Mutating a nanobody against a Chryseobacterium protein

The target is the translation elongation factor EFTu/EF1A C-terminal domain-containing protein from Chryseobacterium.

Target sequence: MEKHLLHFKAQINYFSTERGGLITPVSTGYRSEIKFPFELNSYIAIQNFADTDLIFPGDLASVNITLMNAEPFLEKLYKGMDFQLSDNSGIIADGIVTEVYKG

Starting nanobody, numbered sequentially along the chain: EVQLVESGGGVVQPGGSLRLSCAASGFNLSDGIMSWVRQAPGKGPEWVSSIIARVGFMLYADSVKGRFTISRDNSKNTLYLQMNSLRPEDTALYYCAKEPFRYDLGAYSSQGTLVTVSS

Computed backbone of the complex, before any changes:
């Protein structure tokens, strides 16, 4: 597994399957689309689970995030910034930035 | 129709307290993330506090931590901000907000509530 620089930590509320969220558990390193307020571009968020190997539908978790190809956007991150995660089936989670990493 | 109505602002002296309310209609508070945002004269918006209402996870800006408390009453579909030990730098127009993608001008369709802290 290639090592990625962590950009922020967030509390993420993964929606249950009946709410249209995840259908199956996902492993650390899971990639999904991420969208931020007032940002036209979406990015790919690599979700790194520090304390578990799996996240289940309906879980609330603290997750470390690496954003792919988001260099110009990184300076806009702030604690309290909310976002949504999505995959091909729709929006699967919402979250809030709890810590922005410096490098 | 989604509506957010703030109230409870006013003029207080430093060290005073205020409780802000945000009555929500057209959606259920427990379905998302609710936030308080403030804007001081001549400055951009500043995030103050958020709650993931379904589970009660609360987060605060460092500048207000220990002084402000976010809460909600799901039966009244109302969000609160208890502000204690107020300082002049807390002077701002306070807004509540819902959903991550509603921070444009349309997402703040309510007028907010003004808090002025002056000696």
């Amino acid at each position: 597994m290639e090592k990625h620089l962590l950009h922020f930590k967030a509390q993420i509320n993964y929606f249950s399957t009946e709410r249209g969220g995840l259908i199956t558990p996902v492993s650390t390193g899971y990639r999904s689309e991420i969208k931020f307020p007032f940002e036209l571009n979406s990015y790919i968020a690599i979700q790194n689970f520090a304390d578990t190997d799996l996240i289940f539908p309906g879980d609330l978790a603290s997750v470390n995030i690496t954003l792919m190809n988001a260099e110009p956007f990184l300076e806009k991150l702030y604690k309290g910034m909310d976002f949504q995660l999505s995959d091909n089936s729709g929006i699967i989670a919402d979250g809030i930035v709890t810590e922005v990493y410096k490098g | 129709e989604v509506q957010l109505v703030e109230s409870g602002g006013g003029v207080v002296q430093p060290g005073g307290s205020l409780r802000l309310s945000c009555a929500a209609s057209g959606f259920n508070l427990s379905d998302g993330i609710m936030s308080w945002v403030r804007q001081a004269p001549g400055k951009g918006p500043e995030w103050v506090s958020s709650i993931i209402a379904r589970v009660g996870f609360m987060l605060y800006a460092d500048s207000v931590k220990g002084r402000f408390t976010i809460s909600r009453d799901n039966s009244k579909n109302t969000l609160y901000l208890q502000m204690n030990s107020l300082r002049p730098e807390d002077t701002a127009l306070y807004y509540c907000a819902k959903e991550p993608f509603r921070y444009d001008l349309g997402a703040y369709s309510s007028q907010g509530t003004l808090v002025t802290v002056s000696s």

All structures and binding effects here are computed, and none is measured.

The first variant changes the nanobody's isoleucine 52 to valine, proline 100 to valine and tyrosine 103 to asparagine. Ile52 rests against target Gln11 and Ile96, Pro100 grazes target Pro37 and Asp82, and Tyr103 lies on target Pro37 and Phe38. If these mutations are introduced, the prediction is a severe loss of binding. No reliable bound arrangement emerges. Lost hydrophobic contact may contribute, but no single mutation can be blamed. The starting design remains the parent, the best so far and the basis for the next variant.

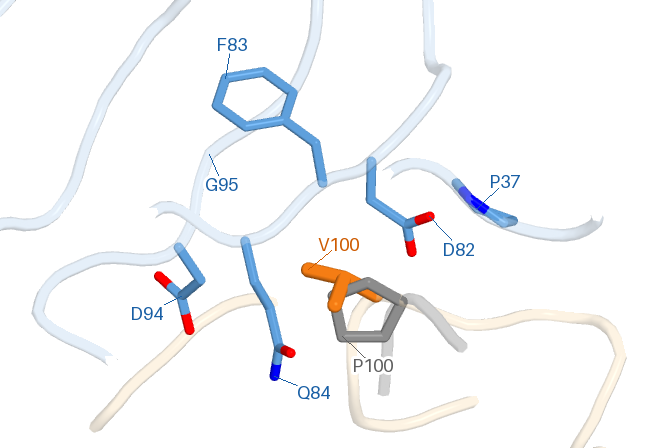
Proline 100 to valine near target Pro37 and Asp82, with the old side chain gray, the new one orange and target residues blue. Here and below, any dashes link polar atoms that lie close in one sampled model; the description keeps to bonds found in a majority of the models.

Next, isoleucine 52, which touches target Gln11 and Ile96, becomes phenylalanine. Versus the parent, this variant is predicted to be the stronger binder. The ring keeps both contacts and adds target Asn13, Asp94 and Gly95, while the nanobody shifts and its neighboring contacts rearrange. A broad, flat side chain probably covers this patch more fully. This variant becomes the parent.

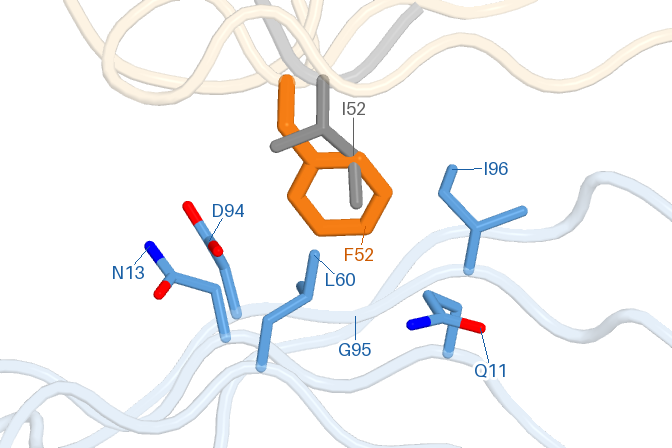
Isoleucine 52 to phenylalanine, with target Gln11, Asn13, Asp94 and Ile96.

Phenylalanine 101, which leans on target Gln84, changes to tryptophan. The substitution is roughly neutral for predicted affinity. Trp101 meets target Tyr78 and Gly80 and forms a hydrogen bond to the latter's backbone, but leaves Gln84. The exchange seems to break even, and the parent is kept.

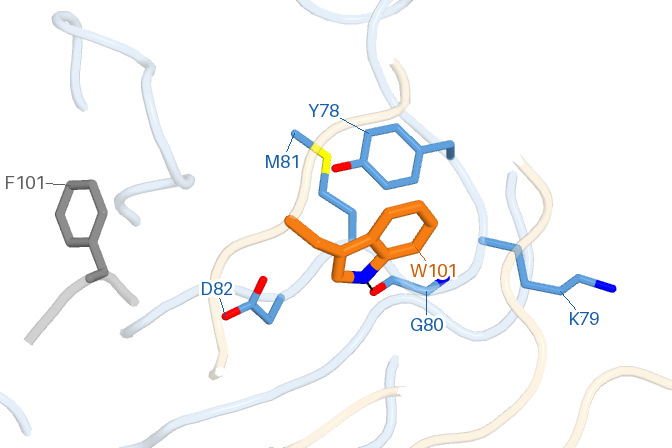
Phenylalanine 101 to tryptophan, with target Tyr78 and Gly80.

Another variant combines leucine 59 to tryptophan, proline 100 to lysine and glycine 106 to phenylalanine. Leu59 sits against target Ile96 and Thr98, Pro100 skims target Pro37 and Asp82, and Gly106 has no consistent partner. With all three introduced, binding is expected to suffer greatly. The nanobody cannot be placed with confidence, so the set is dropped. The added bulk may crowd the interface, though the individual effects are unknown.

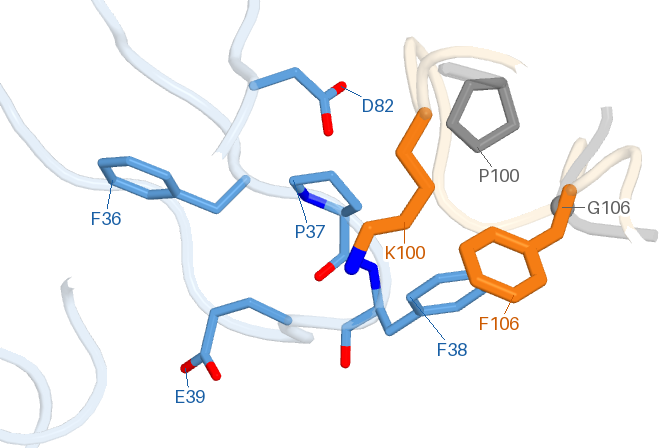
Proline 100 to lysine and glycine 106 to phenylalanine, with target Pro37, Phe38 and Asp82.

Alanine 53, which makes no lasting contact with the target, becomes arginine. Compared with the parent, this is predicted to be a far weaker binder. It finds no dependable binding position and is set aside. In this parent, the new positive charge may be unwelcome beside the nanobody's Arg54, which already lies close to target Arg19.

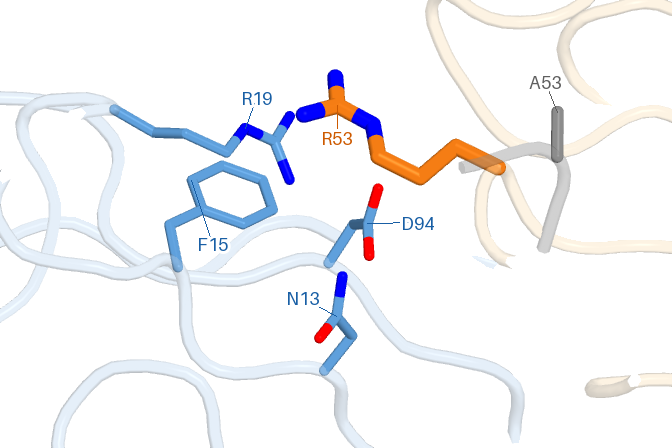
Alanine 53 to arginine, with target Phe15, Arg19 and Asp94.

Phenylalanine 57, lying against target Gln11 and Leu60, changes to asparagine. The mutation sharply reduces predicted affinity. No convincing complex forms, and Phe57 stays. A small polar amide is probably a poor substitute for a ring that covers a hydrophobic leucine.

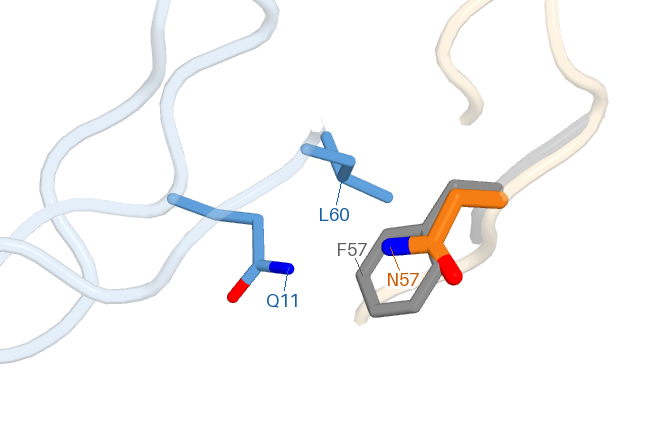
Phenylalanine 57 to asparagine, with target Gln11 and Leu60.

The next variant joins alanine 53 to arginine, phenylalanine 57 to alanine and glycine 106 to serine. Of the original residues, only Phe57 steadily touches the target, at Gln11 and Leu60. If all three are made, the computed verdict is a large impairment. The binding position becomes uncertain, and the parent stands. This fits the separate results at positions 53 and 57 and tells us nothing clear about Ser106.

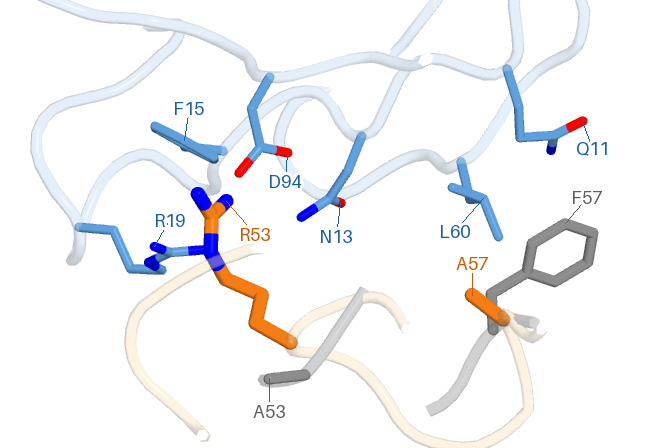
Phenylalanine 57 to alanine and alanine 53 to arginine, with target Gln11, Arg19, Leu60 and Asp94.

Aspartate 31 to threonine, serine 50 to glycine and phenylalanine 101 to threonine come together. Asp31 forms a salt bridge with target Arg19, Ser50 brushes target Ile96, and Phe101 contacts target Gln84. Against the parent, the variant is expected to bind much more weakly. It yields no trustworthy complex and is discarded. Losing both a charge pair and an aromatic contact could explain this, but their shares cannot be separated.

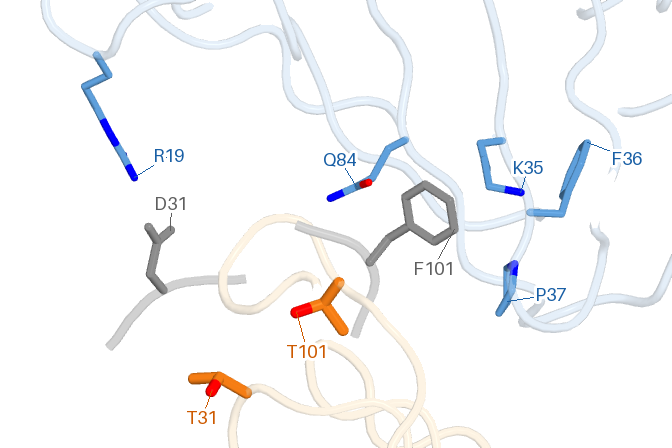
Phenylalanine 101 to threonine and aspartate 31 to threonine, with target Arg19 and Gln84.

Now arginine 54 becomes phenylalanine, proline 100 becomes alanine and phenylalanine 101 becomes tryptophan. Arg54 presses against the similarly charged target Arg19, Pro100 only just reaches target Pro37 and Asp82, and Phe101 touches target Gln84. Together, the substitutions enhance predicted affinity. Phe54 keeps the Arg19 contact without the repulsion, Ala100 settles against target Pro37 and Phe38, and Trp101 touches target Tyr78 and hydrogen bonds to the backbone of target Gly80. The nanobody's Glu99 also loses its close approach to target Asp82. Since Trp101 alone was neutral, relief of like-charge contacts or a closer fit at position 100 may matter more, though neither is isolated. All three mutations pass into the new parent.

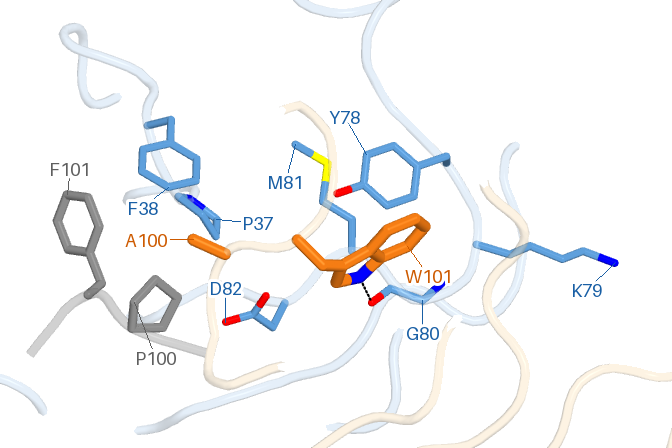
Proline 100 to alanine and phenylalanine 101 to tryptophan, with target Pro37, Phe38, Tyr78 and Gly80.

Phenylalanine 57, still on target Gln11 and Leu60, changes to leucine. If this mutation is introduced, binding is predicted to weaken. Leu57 touches the same residues, and the nanobody's Val55 even gains Leu60, so the contacts alone do not explain the loss. A flat ring may simply fit better than a branched chain. Phe57 is retained.

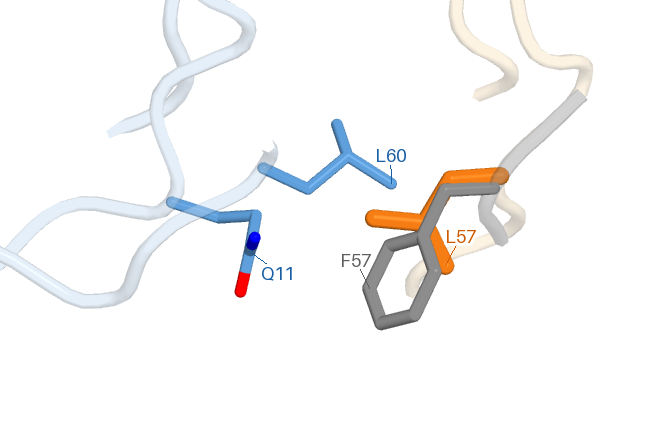
Phenylalanine 57 to leucine, with target Gln11 and Leu60.

Arginine 102, which rests on target Tyr78 and makes a backbone hydrogen bond to it, becomes methionine. Versus the parent, this is modelled as an about equally good binder. Met102 preserves both interactions, and neighboring Tyr103 picks up target Lys76. The charge appears dispensable when another long side chain takes its place. The parent is unchanged.

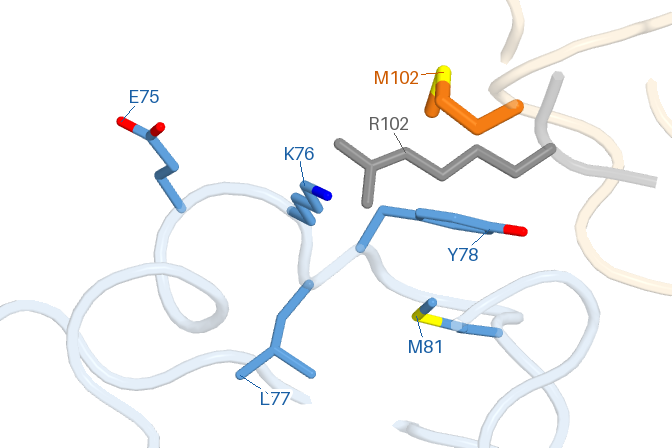
Arginine 102 to methionine, with target Lys76 and Tyr78.

Leucine 59, now touching target Gln11, Ile96 and Thr98, changes to phenylalanine. The substitution lowers computed affinity. The ring keeps Gln11 but trades Ile96 and Thr98 for target Leu60. Nearby, the nanobody's Phe57 switches from target Gln11 to Asn13, and its Val55 loses Asn13. The larger residue probably disturbs a well-fitted cluster, and Leu59 stays.

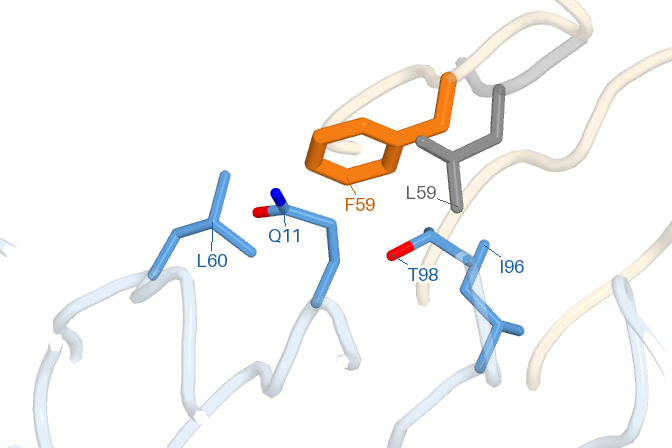
Leucine 59 to phenylalanine, with target Gln11, Leu60, Ile96 and Thr98.

Phenylalanine 52, which spans target Gln11, Asn13, Asp94, Gly95 and Ile96, becomes serine. With this change, the forecast is a major impairment of binding. No credible placement remains, presumably because serine is too small and polar to cover the patch. The parent keeps Phe52.

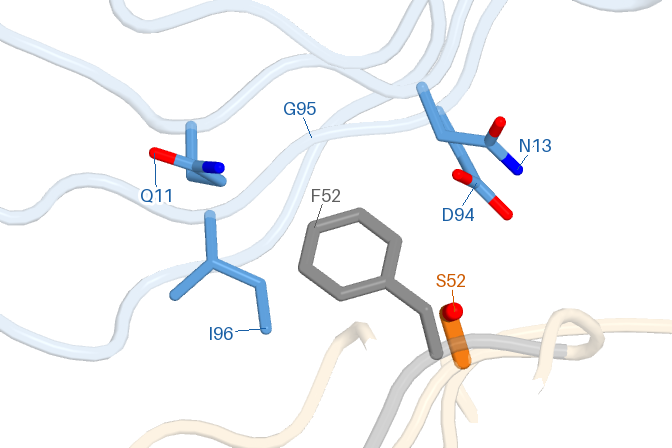
Phenylalanine 52 to serine, with target Gln11, Asn13, Asp94 and Ile96.

Tryptophan 101, which contacts target Tyr78 and hydrogen bonds to target Gly80, changes to serine. Relative to the parent, the variant is predicted to be the weaker binder. The nanobody shifts, and Ser101 makes a backbone hydrogen bond to target Gln84. The nanobody's Arg102 gains target Phe15, but its Ala100 loses target Pro37 and its Glu99 again approaches the negative target Asp82. A large aromatic residue probably helps seat this loop, and Trp101 is kept.

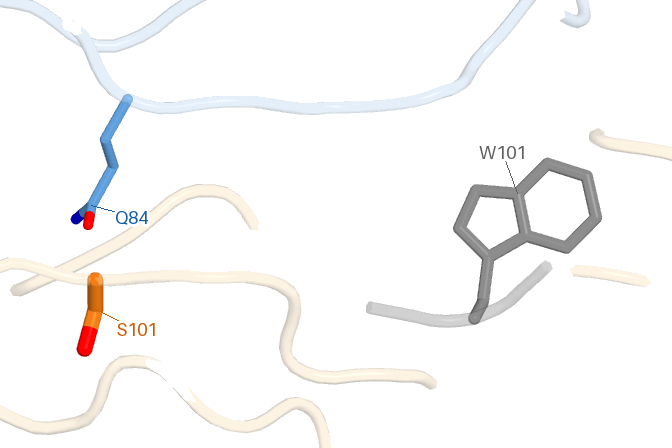
Tryptophan 101 to serine, with target Gln84.

Phenylalanine 57, the partner of target Gln11 and Leu60, becomes tyrosine. The mutation leaves predicted affinity about the same. Tyr57 holds both contacts, while the nanobody's Glu99 comes near target Asp82. The ring seems to be what counts, with no evident benefit from the hydroxyl. The parent stands.

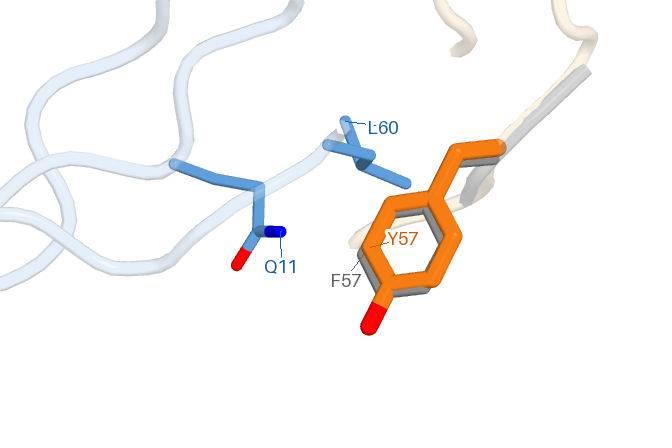
Phenylalanine 57 to tyrosine, with target Gln11 and Leu60.

Alanine 53, still without a regular target contact, changes to arginine in the current parent. If the mutation is introduced here, the predicted verdict is improvement. Arg53 forms a salt bridge with target Asp94 and Phe54 gains target Phe15, while the nanobody's Ile33 and Phe52 lose target Gly95. The same mutation was very harmful earlier. Removal of the adjacent positive charge at position 54 is the likeliest reason for the reversal, although positions 100 and 101 also differ. Arg53 is carried forward, showing that a rejected mutation can deserve another try once its neighbors change.

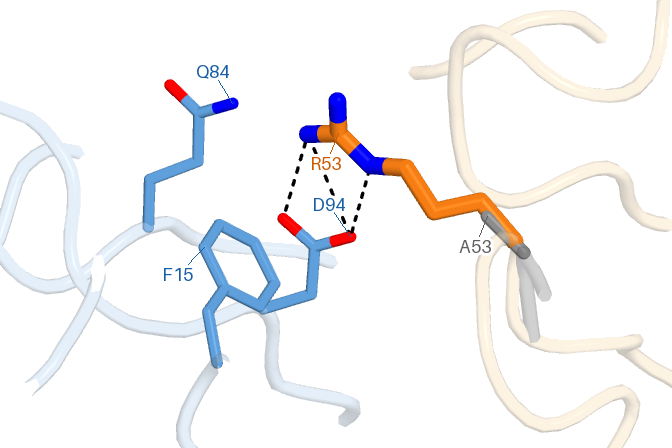
Alanine 53 to arginine, with target Phe15, Gln84 and Asp94.

The best design overall carries five mutations, giving Phe52, Arg53, Phe54, Ala100 and Trp101. It is predicted to bind far better than the starting nanobody, with moderate confidence in the modelled interface.

Final sequence: EVQLVESGGGVVQPGGSLRLSCAASGFNLSDGIMSWVRQAPGKGPEWVSSIFRFVGFMLYADSVKGRFTISRDNSKNTLYLQMNSLRPEDTALYYCAKEAWRYDLGAYSSQGTLVTVSS

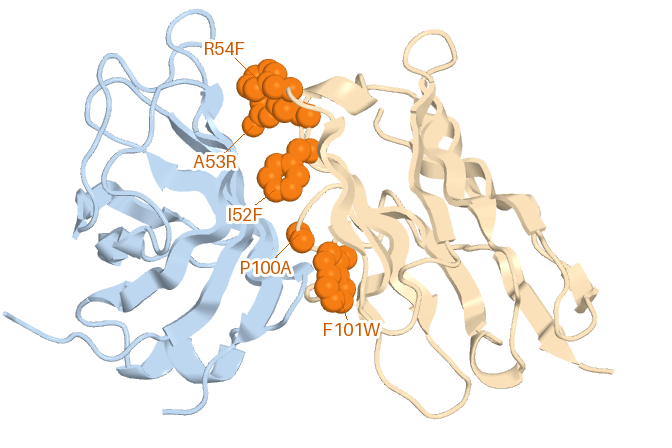
The whole final complex, with the target pale blue, the nanobody pale orange and side chains that differ from the start as orange spheres.

For this target, the predictions favor a closely fitted hydrophobic cluster over its Gln11, Asn13, Leu60 and Ile96. On the nanobody, that means phenylalanine at 52, phenylalanine or tyrosine at 57, and leucine rather than phenylalanine at 59. Beside the cluster, they favor arginine at 53 paired with target Asp94, in the company of an uncharged ring at 54 against target Phe15 and Arg19.

A second patch, around target Pro37, Phe38, Tyr78 and Gly80, appears to suit a large aromatic residue at nanobody position 101, with either arginine or methionine at 102. The nanobody's Ala100 and Tyr103 also sit there, though neither position is tested alone. The predictions argue against small polar replacements for the rings at 52, 57 and 101, and against adjacent positive charges at 53 and 54 near target Arg19.